# Replacing residues in an antibody against a Roadblock/LAMTOR2 domain protein

## The starting design

The starting design is an antibody Fv modelled against the helical, strand and loop surfaces of a Roadblock/LAMTOR2 domain-containing protein.

Starting Fv: VH: QVQLVQSGAEVKKPGASVKVSCKASGYTFTDYPMHWVRQAPGQGLEWMGRIEPFDGYTKYAPRLQDRVTMTRDTSTSTVYMELSSLRSEDTAVYYCARGEYDGLFGYIGFAYWGQGTTVTVSS VL: DVVMTQSPLSLPVTLGQPASISCKSSQSRLHSRGNAYFNWFQQRPGQSPRRLIYKASTRASGVPDRFSGSGSGTDFTLKISRVEAEDVGVYYCMQRFSVLYTFGQGTRLEIK

Target: MQETLDALREIPHVISVEFLDKENNNTGLSFQQLSALLNKKSRLTLIGNEGCAVFFENKSSIFLVRTEANVNLGAIDLLIDSLKKRA

Modelled complex:
Amino acid sequence: MQETLDALREIPHVISVEFLDKENNNTGLSFQQLSALLNKKSRLTLIGNEGCAVFFENKSSIFLVRTEANVNLGAIDLLIDSLKKRA
Amino acid sequence: QVQLVQSGAEVKKPGASVKVSCKASGYTFTDYPMHWVRQAPGQGLEWMGRIEPFDGYTKYAPRLQDRVTMTRDTSTSTVYMELSSLRSEDTAVYYCARGEYDGLFGYIGFAYWGQGTTVTVSS
Amino acid sequence: DVVMTQSPLSLPVTLGQPASISCKSSQSRLHSRGNAYFNWFQQRPGQSPRRLIYKASTRASGVPDRFSGSGSGTDFTLKISRVEAEDVGVYYCMQRFSVLYTFGQGTRLEIK
Repeated sequence: MQETLDALREIPHVISVEFLDKENNNTGLSFQQLSALLNKKSRLTLIGNEGCAVFFENKSSIFLVRTEANVNLGAIDLLIDSLKKRA
Repeated sequence: QVQLVQSGAEVKKPGASVKVSCKASGYTFTDYPMHWVRQAPGQGLEWMGRIEPFDGYTKYAPRLQDRVTMTRDTSTSTVYMELSSLRSEDTAVYYCARGEYDGLFGYIGFAYWGQGTTVTVSS
Repeated sequence: DVVMTQSPLSLPVTLGQPASISCKSSQSRLHSRGNAYFNWFQQRPGQSPRRLIYKASTRASGVPDRFSGSGSGTDFTLKISRVEAEDVGVYYCMQRFSVLYTFGQGTRLEIK
């Protein structure tokens, strides 16, 4: 787990890897909205002009990877998928 | 209101270590990385590294990597920067600084700065 | 490694006249998105640095509109349309490259 979070932070163009608190977060989306959007999915990727936001769930916790627009999303996806295989 | 309050001035001898604190308030401490930047007298700004308070992950500037350690205490919302094997060249003002996110996709570098901590290394 | 080079390093200006500061990166991170991590800071004498411009061209809250930023790729410019006495200080550019942050050397603005 921690090794994967560290590896995500080392990918070029990754800005941050964040844990989203159920009661307080800085995304403008509630935990309930995010949980509903993620329901049974491996991840939610939002692509904007200035960057990307990748949400993923691991054991009822939600994490956010914020990135620049030119990030290698495939590398992010592979690392996130490795967490789910190691469950 | 975001505030970053640093510990007081330090005078050290060469070879010693110094530990500077930065207490954060007015926001959720674990949501944002904290950076350290130093400035030698009459010189420019030098980025030293960052810490992610959520889990303590650190990334240091390569030229300081062997001597700098950053830690945090989430119960007091405080970040620490420790610099070891001090030399006269380490005489500087040391700042903590926090970024800000602009919506979901943006990042605004170093929006909030501490007041600075003067560290003087002299024999 | 990446170097941010400012010019001029010393900028004496007559009150009321324009000023222009250049910052050039030794590498383009570029693409179309390098601007997102490009910033200008002002440091008045005896004070902590203060954010002026982020995303290359967006003024921070409370910054007068006589300050403007422009540029992309490897070349960025800060302009002050009419220098005032309170503008004395050192101006720094900064950009993020991968996981590292790099400041320019600074430009000292003085009233002549």

Every structure and binding outcome here is computed, and none is measured. Antibody residues carry H: for the heavy chain or L: for the light chain, while target residues have no prefix. Numbering runs sequentially along each chain.

CDR-H3 lays H:Tyr101, H:Leu104, H:Phe105 and H:Tyr107 across the target's strands. CDR-H2 meets a polar helical stretch containing Gln2, Asp6, Arg9 and Glu10, and CDR-H1 reaches loop residue Asn24. The light chain sits around Ile15, Glu50 and Glu68.

Each candidate makes one replacement in the template, meaning the best design so far, and is compared with it.

## Candidate 1: L:p.Ser98Asn

From what the model says, L:p.Ser98Asn likely has little effect on binding. The CDR-L3 serine only grazes Pro12, whereas the longer asparagine hydrogen-bonds to the His13 backbone. Elsewhere, H:Glu52 stops resting against Arg9, which may offset the gain. The starting design remains the template.

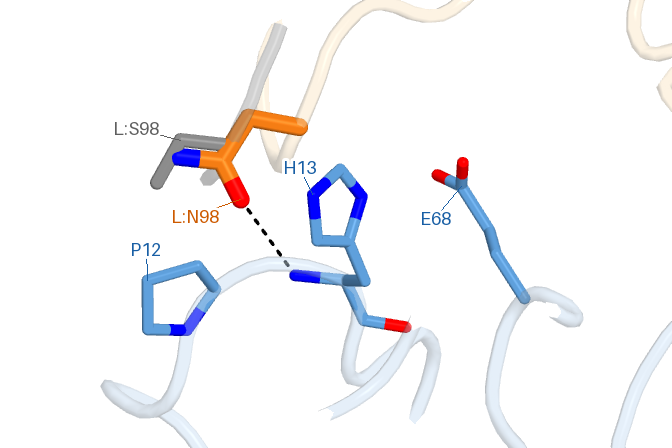
L:p.Ser98Asn is shown with the old side chain in gray, the new one in orange, and target Pro12, His13 and Glu68 in blue. In every panel, a dashed line is a polar contact in that particular model; the text counts only contacts that most of the models share.

## Candidate 2: H:p.Asp55Tyr

H:p.Asp55Tyr may render the antibody far less potent at binding than the template, according to the prediction. This CDR-H2 aspartate hydrogen-bonds to Gln2 and forms a salt bridge with Arg9, despite the like charge of nearby Asp6. The tyrosine variant cannot be placed reliably, so lost charge pairing and added bulk are only possible causes. Aspartate stays.

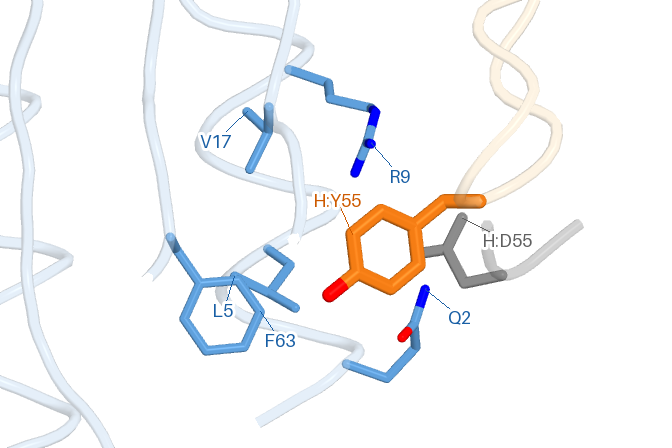
H:p.Asp55Tyr is shown with target Gln2, Leu5, Arg9, Val17 and Phe63.

## Candidate 3: L:p.Arg33Asn

With L:p.Arg33Asn, the modelled complex seems about as tightly bound. This CDR-L1 position trades contact with Ala69 for contact with Glu50. H:Tyr32 gains Asn26 as a partner, while the losses include the salt bridge from H:Lys59 to Glu10. The arginine's charge appears dispensable, and the template is unchanged.

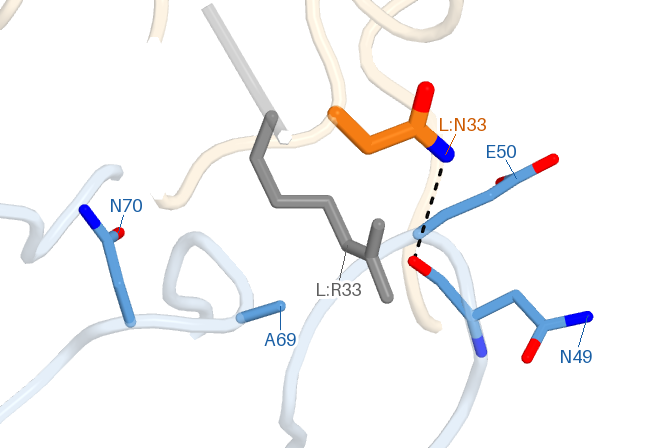
L:p.Arg33Asn appears beside target Asn49, Glu50, Ala69 and Asn70.

## Candidate 4: H:p.Tyr57Gln

H:p.Tyr57Gln, compared with the template, is predicted to reduce affinity sharply. The CDR-H2 tyrosine lies against helical Asp6 and Arg9 and hydrogen-bonds to Glu10. Glutamine can also form hydrogen bonds, so the missing ring may be the problem, although the model offers no dependable structure to check. The replacement is dropped.

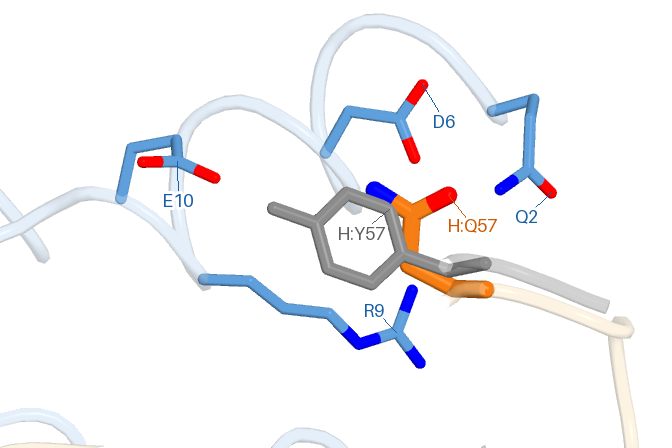
H:p.Tyr57Gln is drawn with target Gln2, Asp6, Arg9 and Glu10.

## Candidate 5: L:p.Arg96Met

The model indicates that L:p.Arg96Met likely enhances binding. In CDR-L3, arginine touches Ile15, hydrogen-bonds to the Val14 backbone and pairs with the charge of Glu68. Methionine gives up those polar bonds and nestles against Ile15 and Glu68, while L:Val99 takes over from L:Tyr37 in touching Ile15.

A flexible nonpolar chain may suit the isoleucine better, since a salt bridge does not always repay the cost of stripping water from a charge. This candidate becomes the template.

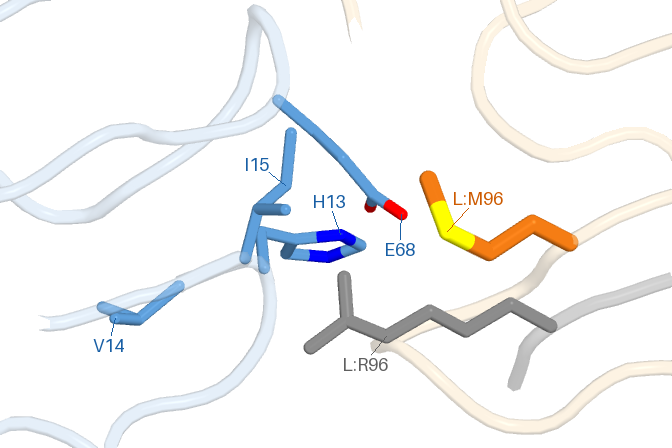
L:p.Arg96Met is shown among target His13, Val14, Ile15 and Glu68.

## Candidate 6: H:p.Tyr101Phe

H:p.Tyr101Phe may leave the antibody about equal to the template in predicted binding potency. Removing the hydroxyl costs this CDR-H3 residue its hydrogen bond to Glu18, but the ring still covers Glu18, Asn26 and Arg66. The hydroxyl therefore seems to add little. The template keeps tyrosine.

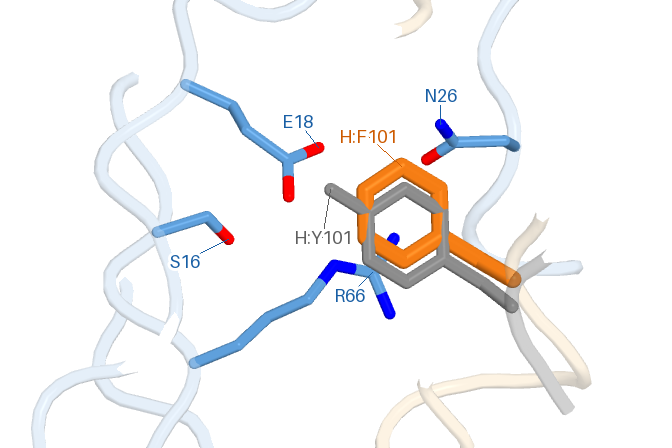
H:p.Tyr101Phe appears with target Ser16, Glu18, Asn26 and Arg66.

## Candidate 7: H:p.Phe54Gln

With H:p.Phe54Gln, the computed complex seems more tightly bound. The CDR-H2 phenylalanine simply leans on Phe19. Glutamine contacts both Glu18 and Phe19 and hydrogen-bonds to the Phe19 backbone. H:Thr30 also gains a hydrogen bond to Asn24, while H:Tyr101 loses its bond to Glu18.

An amide can satisfy an exposed strand backbone as a phenyl ring cannot, which plausibly explains the gain. The replacement joins L:p.Arg96Met in the template.

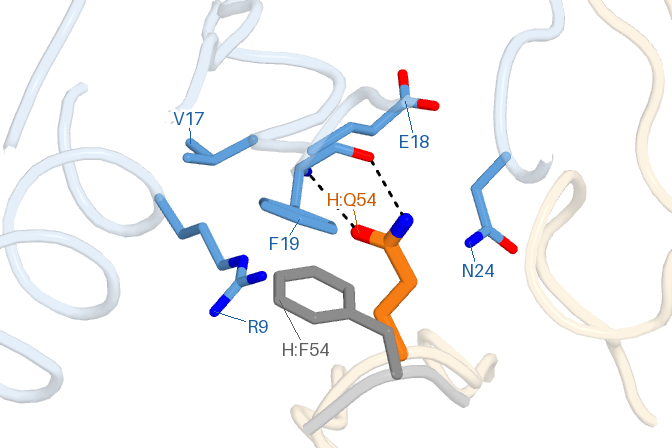
H:p.Phe54Gln is drawn beside target Arg9, Val17, Glu18, Phe19 and Asn24.

## Candidate 8: L:p.Ser98Asn

L:p.Ser98Asn, compared with the current template, is predicted to enhance affinity. Serine here bonds to Glu68 through its backbone. Asparagine keeps that bond, fits against Pro12 and His13, and hydrogen-bonds to the His13 backbone. Hydrogen bonds also form from H:Glu52 to the Val17 backbone and from the L:Val99 backbone to Glu68, although H:Tyr57 lets go of Glu10.

The same replacement is neutral in the starting design, so its value apparently depends on L:Met96, H:Gln54 or both. It is carried forward.

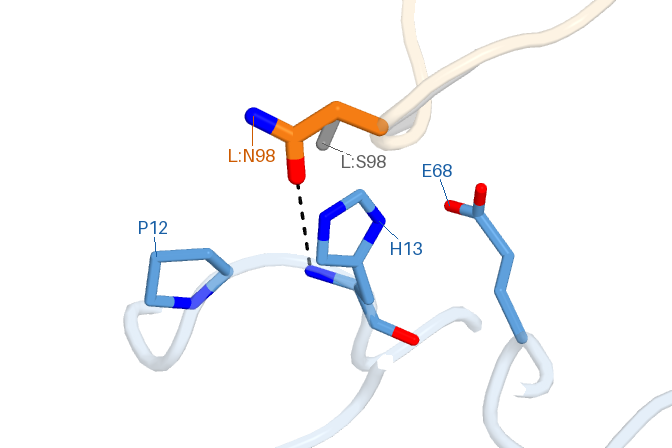
L:p.Ser98Asn is shown next to target Pro12, His13 and Glu68.

## Candidate 9: L:p.Val99Phe

By the model's account, L:p.Val99Phe likely diminishes binding greatly. Phenylalanine reaches Ile15, but this CDR-L3 position loses its backbone hydrogen bond to Glu68. H:Glu52 also disengages from Arg9 and Val17, and renewed heavy-chain bonds to Glu10 evidently fail to compensate. The larger side chain may disturb how both chains sit. Valine stays.

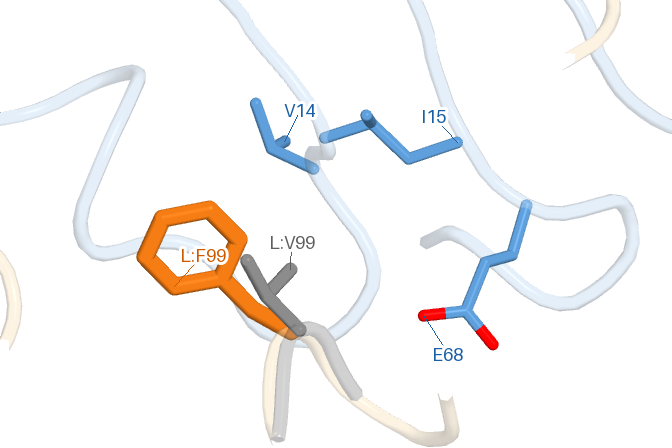
L:p.Val99Phe appears with target Val14, Ile15 and Glu68.

## Candidate 10: L:p.Asn98Gly

In the prediction, L:p.Asn98Gly may make the antibody a less potent binder than the template. Glycine preserves the backbone bond to Glu68 but has no side chain to engage Pro12 and His13. The bond from H:Glu52 to Val17 disappears too. This supports a role for the asparagine side chain, which is retained.

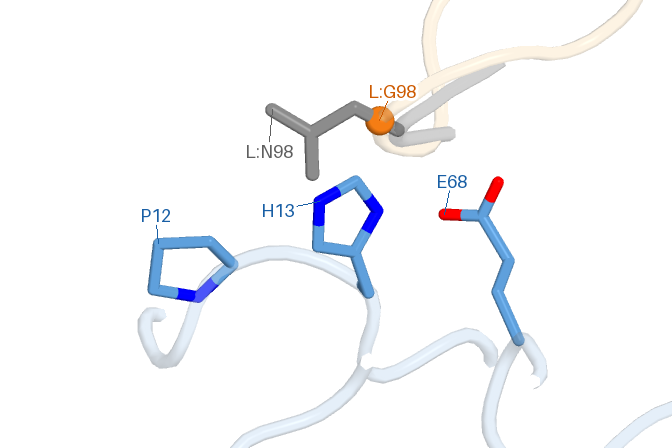
L:p.Asn98Gly is drawn with target Pro12, His13 and Glu68.

## Candidate 11: H:p.Tyr57Ile

With H:p.Tyr57Ile, the modelled complex seems much more loosely bound. The antibody shifts on the target, and isoleucine meets Lys22 instead of Asp6 and Arg9. CDR-H1 loses contacts along Asn24, Asn25 and Asn26. Neither this branched nonpolar chain nor polar glutamine appears to substitute for the flat ring. The template is unchanged.

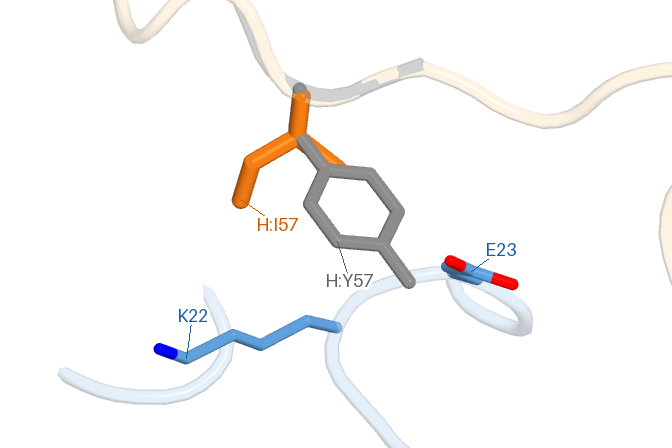
H:p.Tyr57Ile is shown near target Lys22 and Glu23, with the old binder laid onto the new pose.

## Candidate 12: H:p.Gly103Gln

H:p.Gly103Gln is predicted to reduce affinity far below the template's. The CDR-H3 glycine hydrogen-bonds to Arg66 through its backbone. Glutamine loses that bond and touches Thr27 instead, while CDR-H1 bonds to Asn24 and Asn25 break. Glycine may allow a close approach or loop shape that a larger residue prevents, and it stays.

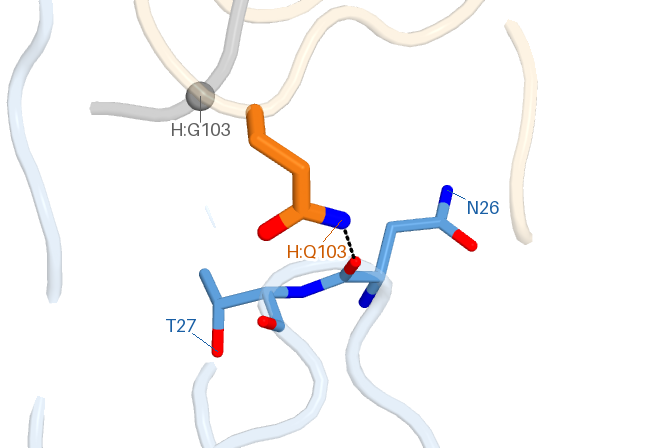
H:p.Gly103Gln appears beside target Asn26 and Thr27.

## Candidate 13: H:p.Glu52Asp

From what the model says, H:p.Glu52Asp likely diminishes binding. Either acid at this CDR-H2 position forms a salt bridge with Arg9, but only glutamate also lies along the arginine and reaches the Val17 backbone. CDR-H1 bonds to Asn24 and Asn25 are lost as well. Because the charge is conserved, shorter reach is the probable cause. The template keeps glutamate.

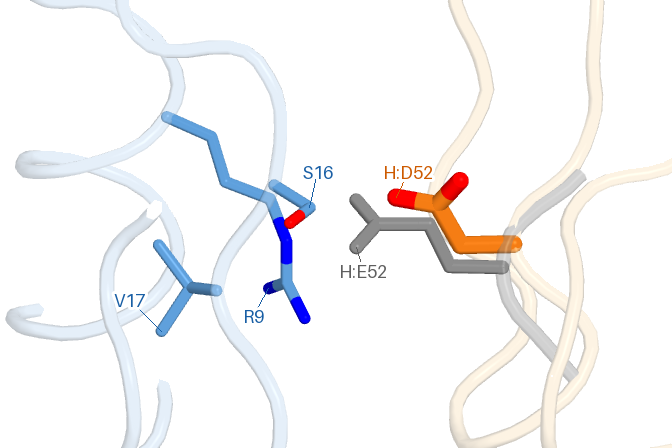
H:p.Glu52Asp is drawn with target Arg9, Ser16 and Val17.

## Candidate 14: H:p.Asp31His

H:p.Asp31His may leave computed binding potency roughly level with the template's. In CDR-H1, aspartate hydrogen-bonds to the Asn25 backbone and rests on Asn26. Histidine bonds to the Asn24 backbone and rests on Asn24 and Asn25, while H:Thr30 loses its bond to Asn24. Both residues hold Asn26 through their own backbone. The exchange looks even and is not adopted.

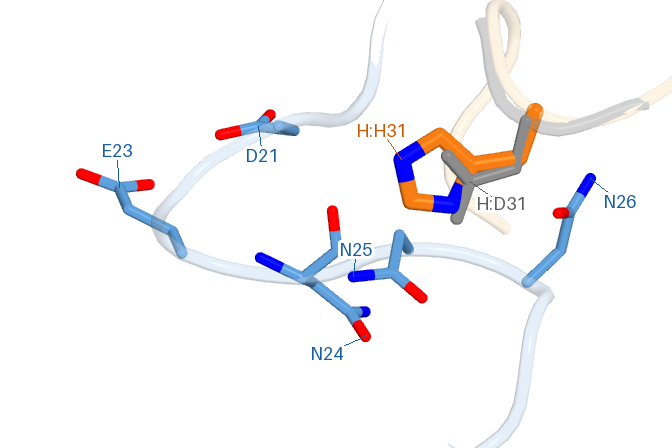
H:p.Asp31His is shown with target Asp21, Glu23, Asn24, Asn25 and Asn26.

## Candidate 15: H:p.Asp31Ile

With H:p.Asp31Ile, the predicted complex seems about as tightly bound as the template. Isoleucine forfeits the bond to Asn25 but touches Asn24 and Asn26, and its backbone still bonds to Asn26. That shared backbone interaction may explain why such different side chains fare alike. Aspartate remains.

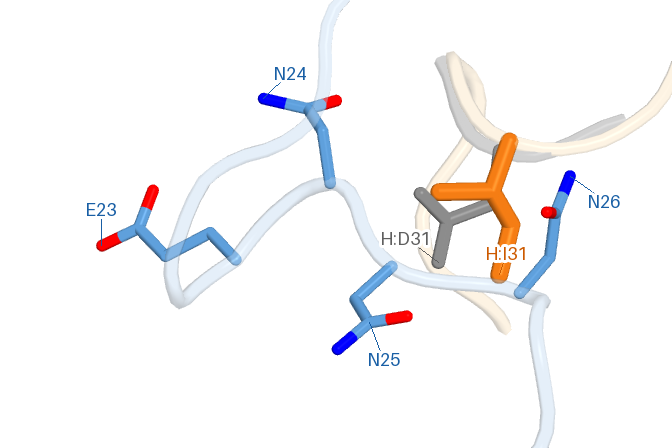
H:p.Asp31Ile appears alongside target Glu23, Asn24, Asn25 and Asn26.

## Candidate 16: H:p.Tyr57Lys

H:p.Tyr57Lys, compared with the template, is predicted to reduce affinity. Lysine maintains contact with Arg9 and replaces the ring's packing against Asp6 with a salt bridge. However, H:Glu52 no longer lies along Arg9, and CDR-H1 sheds contacts with Asn25 and Asn26. A long chain with a complementary charge may partly make up for the ring, but tyrosine stays.

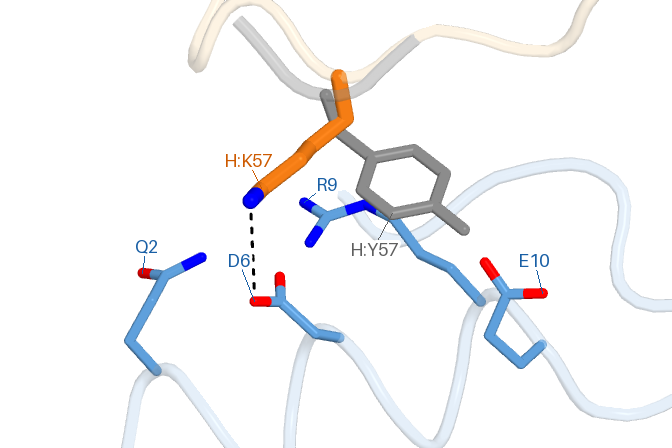
H:p.Tyr57Lys is drawn among target Gln2, Asp6, Arg9 and Glu10.

## The final design: H:p.Phe54Gln + L:p.Arg96Met + L:p.Ser98Asn

Candidate 8 ranks highest in the series. It is predicted to bind far better than the starting design, and its interface is modelled with confidence.

Final Fv: VH: QVQLVQSGAEVKKPGASVKVSCKASGYTFTDYPMHWVRQAPGQGLEWMGRIEPQDGYTKYAPRLQDRVTMTRDTSTSTVYMELSSLRSEDTAVYYCARGEYDGLFGYIGFAYWGQGTTVTVSS VL: DVVMTQSPLSLPVTLGQPASISCKSSQSRLHSRGNAYFNWFQQRPGQSPRRLIYKASTRASGVPDRFSGSGSGTDFTLKISRVEAEDVGVYYCMQMFNVLYTFGQGTRLEIK

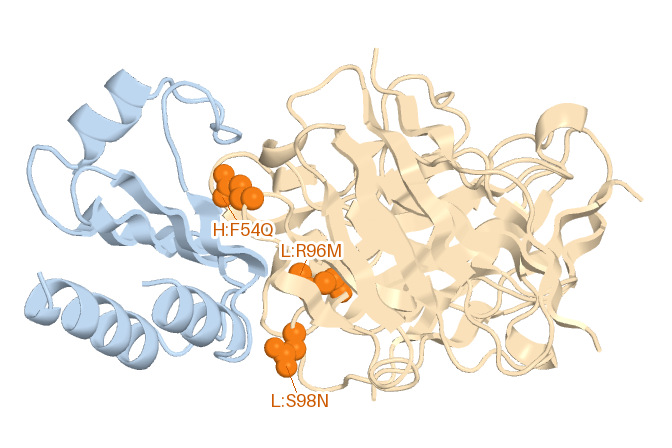
The whole final complex shows the target in pale blue, the binder in pale orange, and side chains that differ from the start as orange spheres.

## What this target wants from a binder

At the helix, the predictions favor an aromatic H:Tyr57 against Asp6 and Arg9, with acidic H:Glu52 and H:Asp55 pairing with Arg9. The longer acid is preferred at H:Glu52, probably because it also reaches Val17.

Where target backbone is accessible, they favor amides: H:Gln54 at Phe19 and, with the other retained replacements present, L:Asn98 at His13. Beside Ile15, nonpolar L:Met96 is preferred to arginine.

They also favor compact residues at H:Gly103 and L:Val99, whose backbones bond to Arg66 and Glu68, respectively. H:Leu104, H:Phe105 and H:Tyr107 provide modelled nonpolar contact with the strands, although no candidate tests them. H:Asp31, L:Arg33 and the H:Tyr101 hydroxyl tolerate the changes tried.

The predictions argue against adding bulk at H:Asp55, H:Gly103 or L:Val99, removing the H:Tyr57 ring, or shortening H:Glu52 or L:Asn98. A new local contact can accompany weaker predicted binding, so each replacement needs to be judged across the whole interface.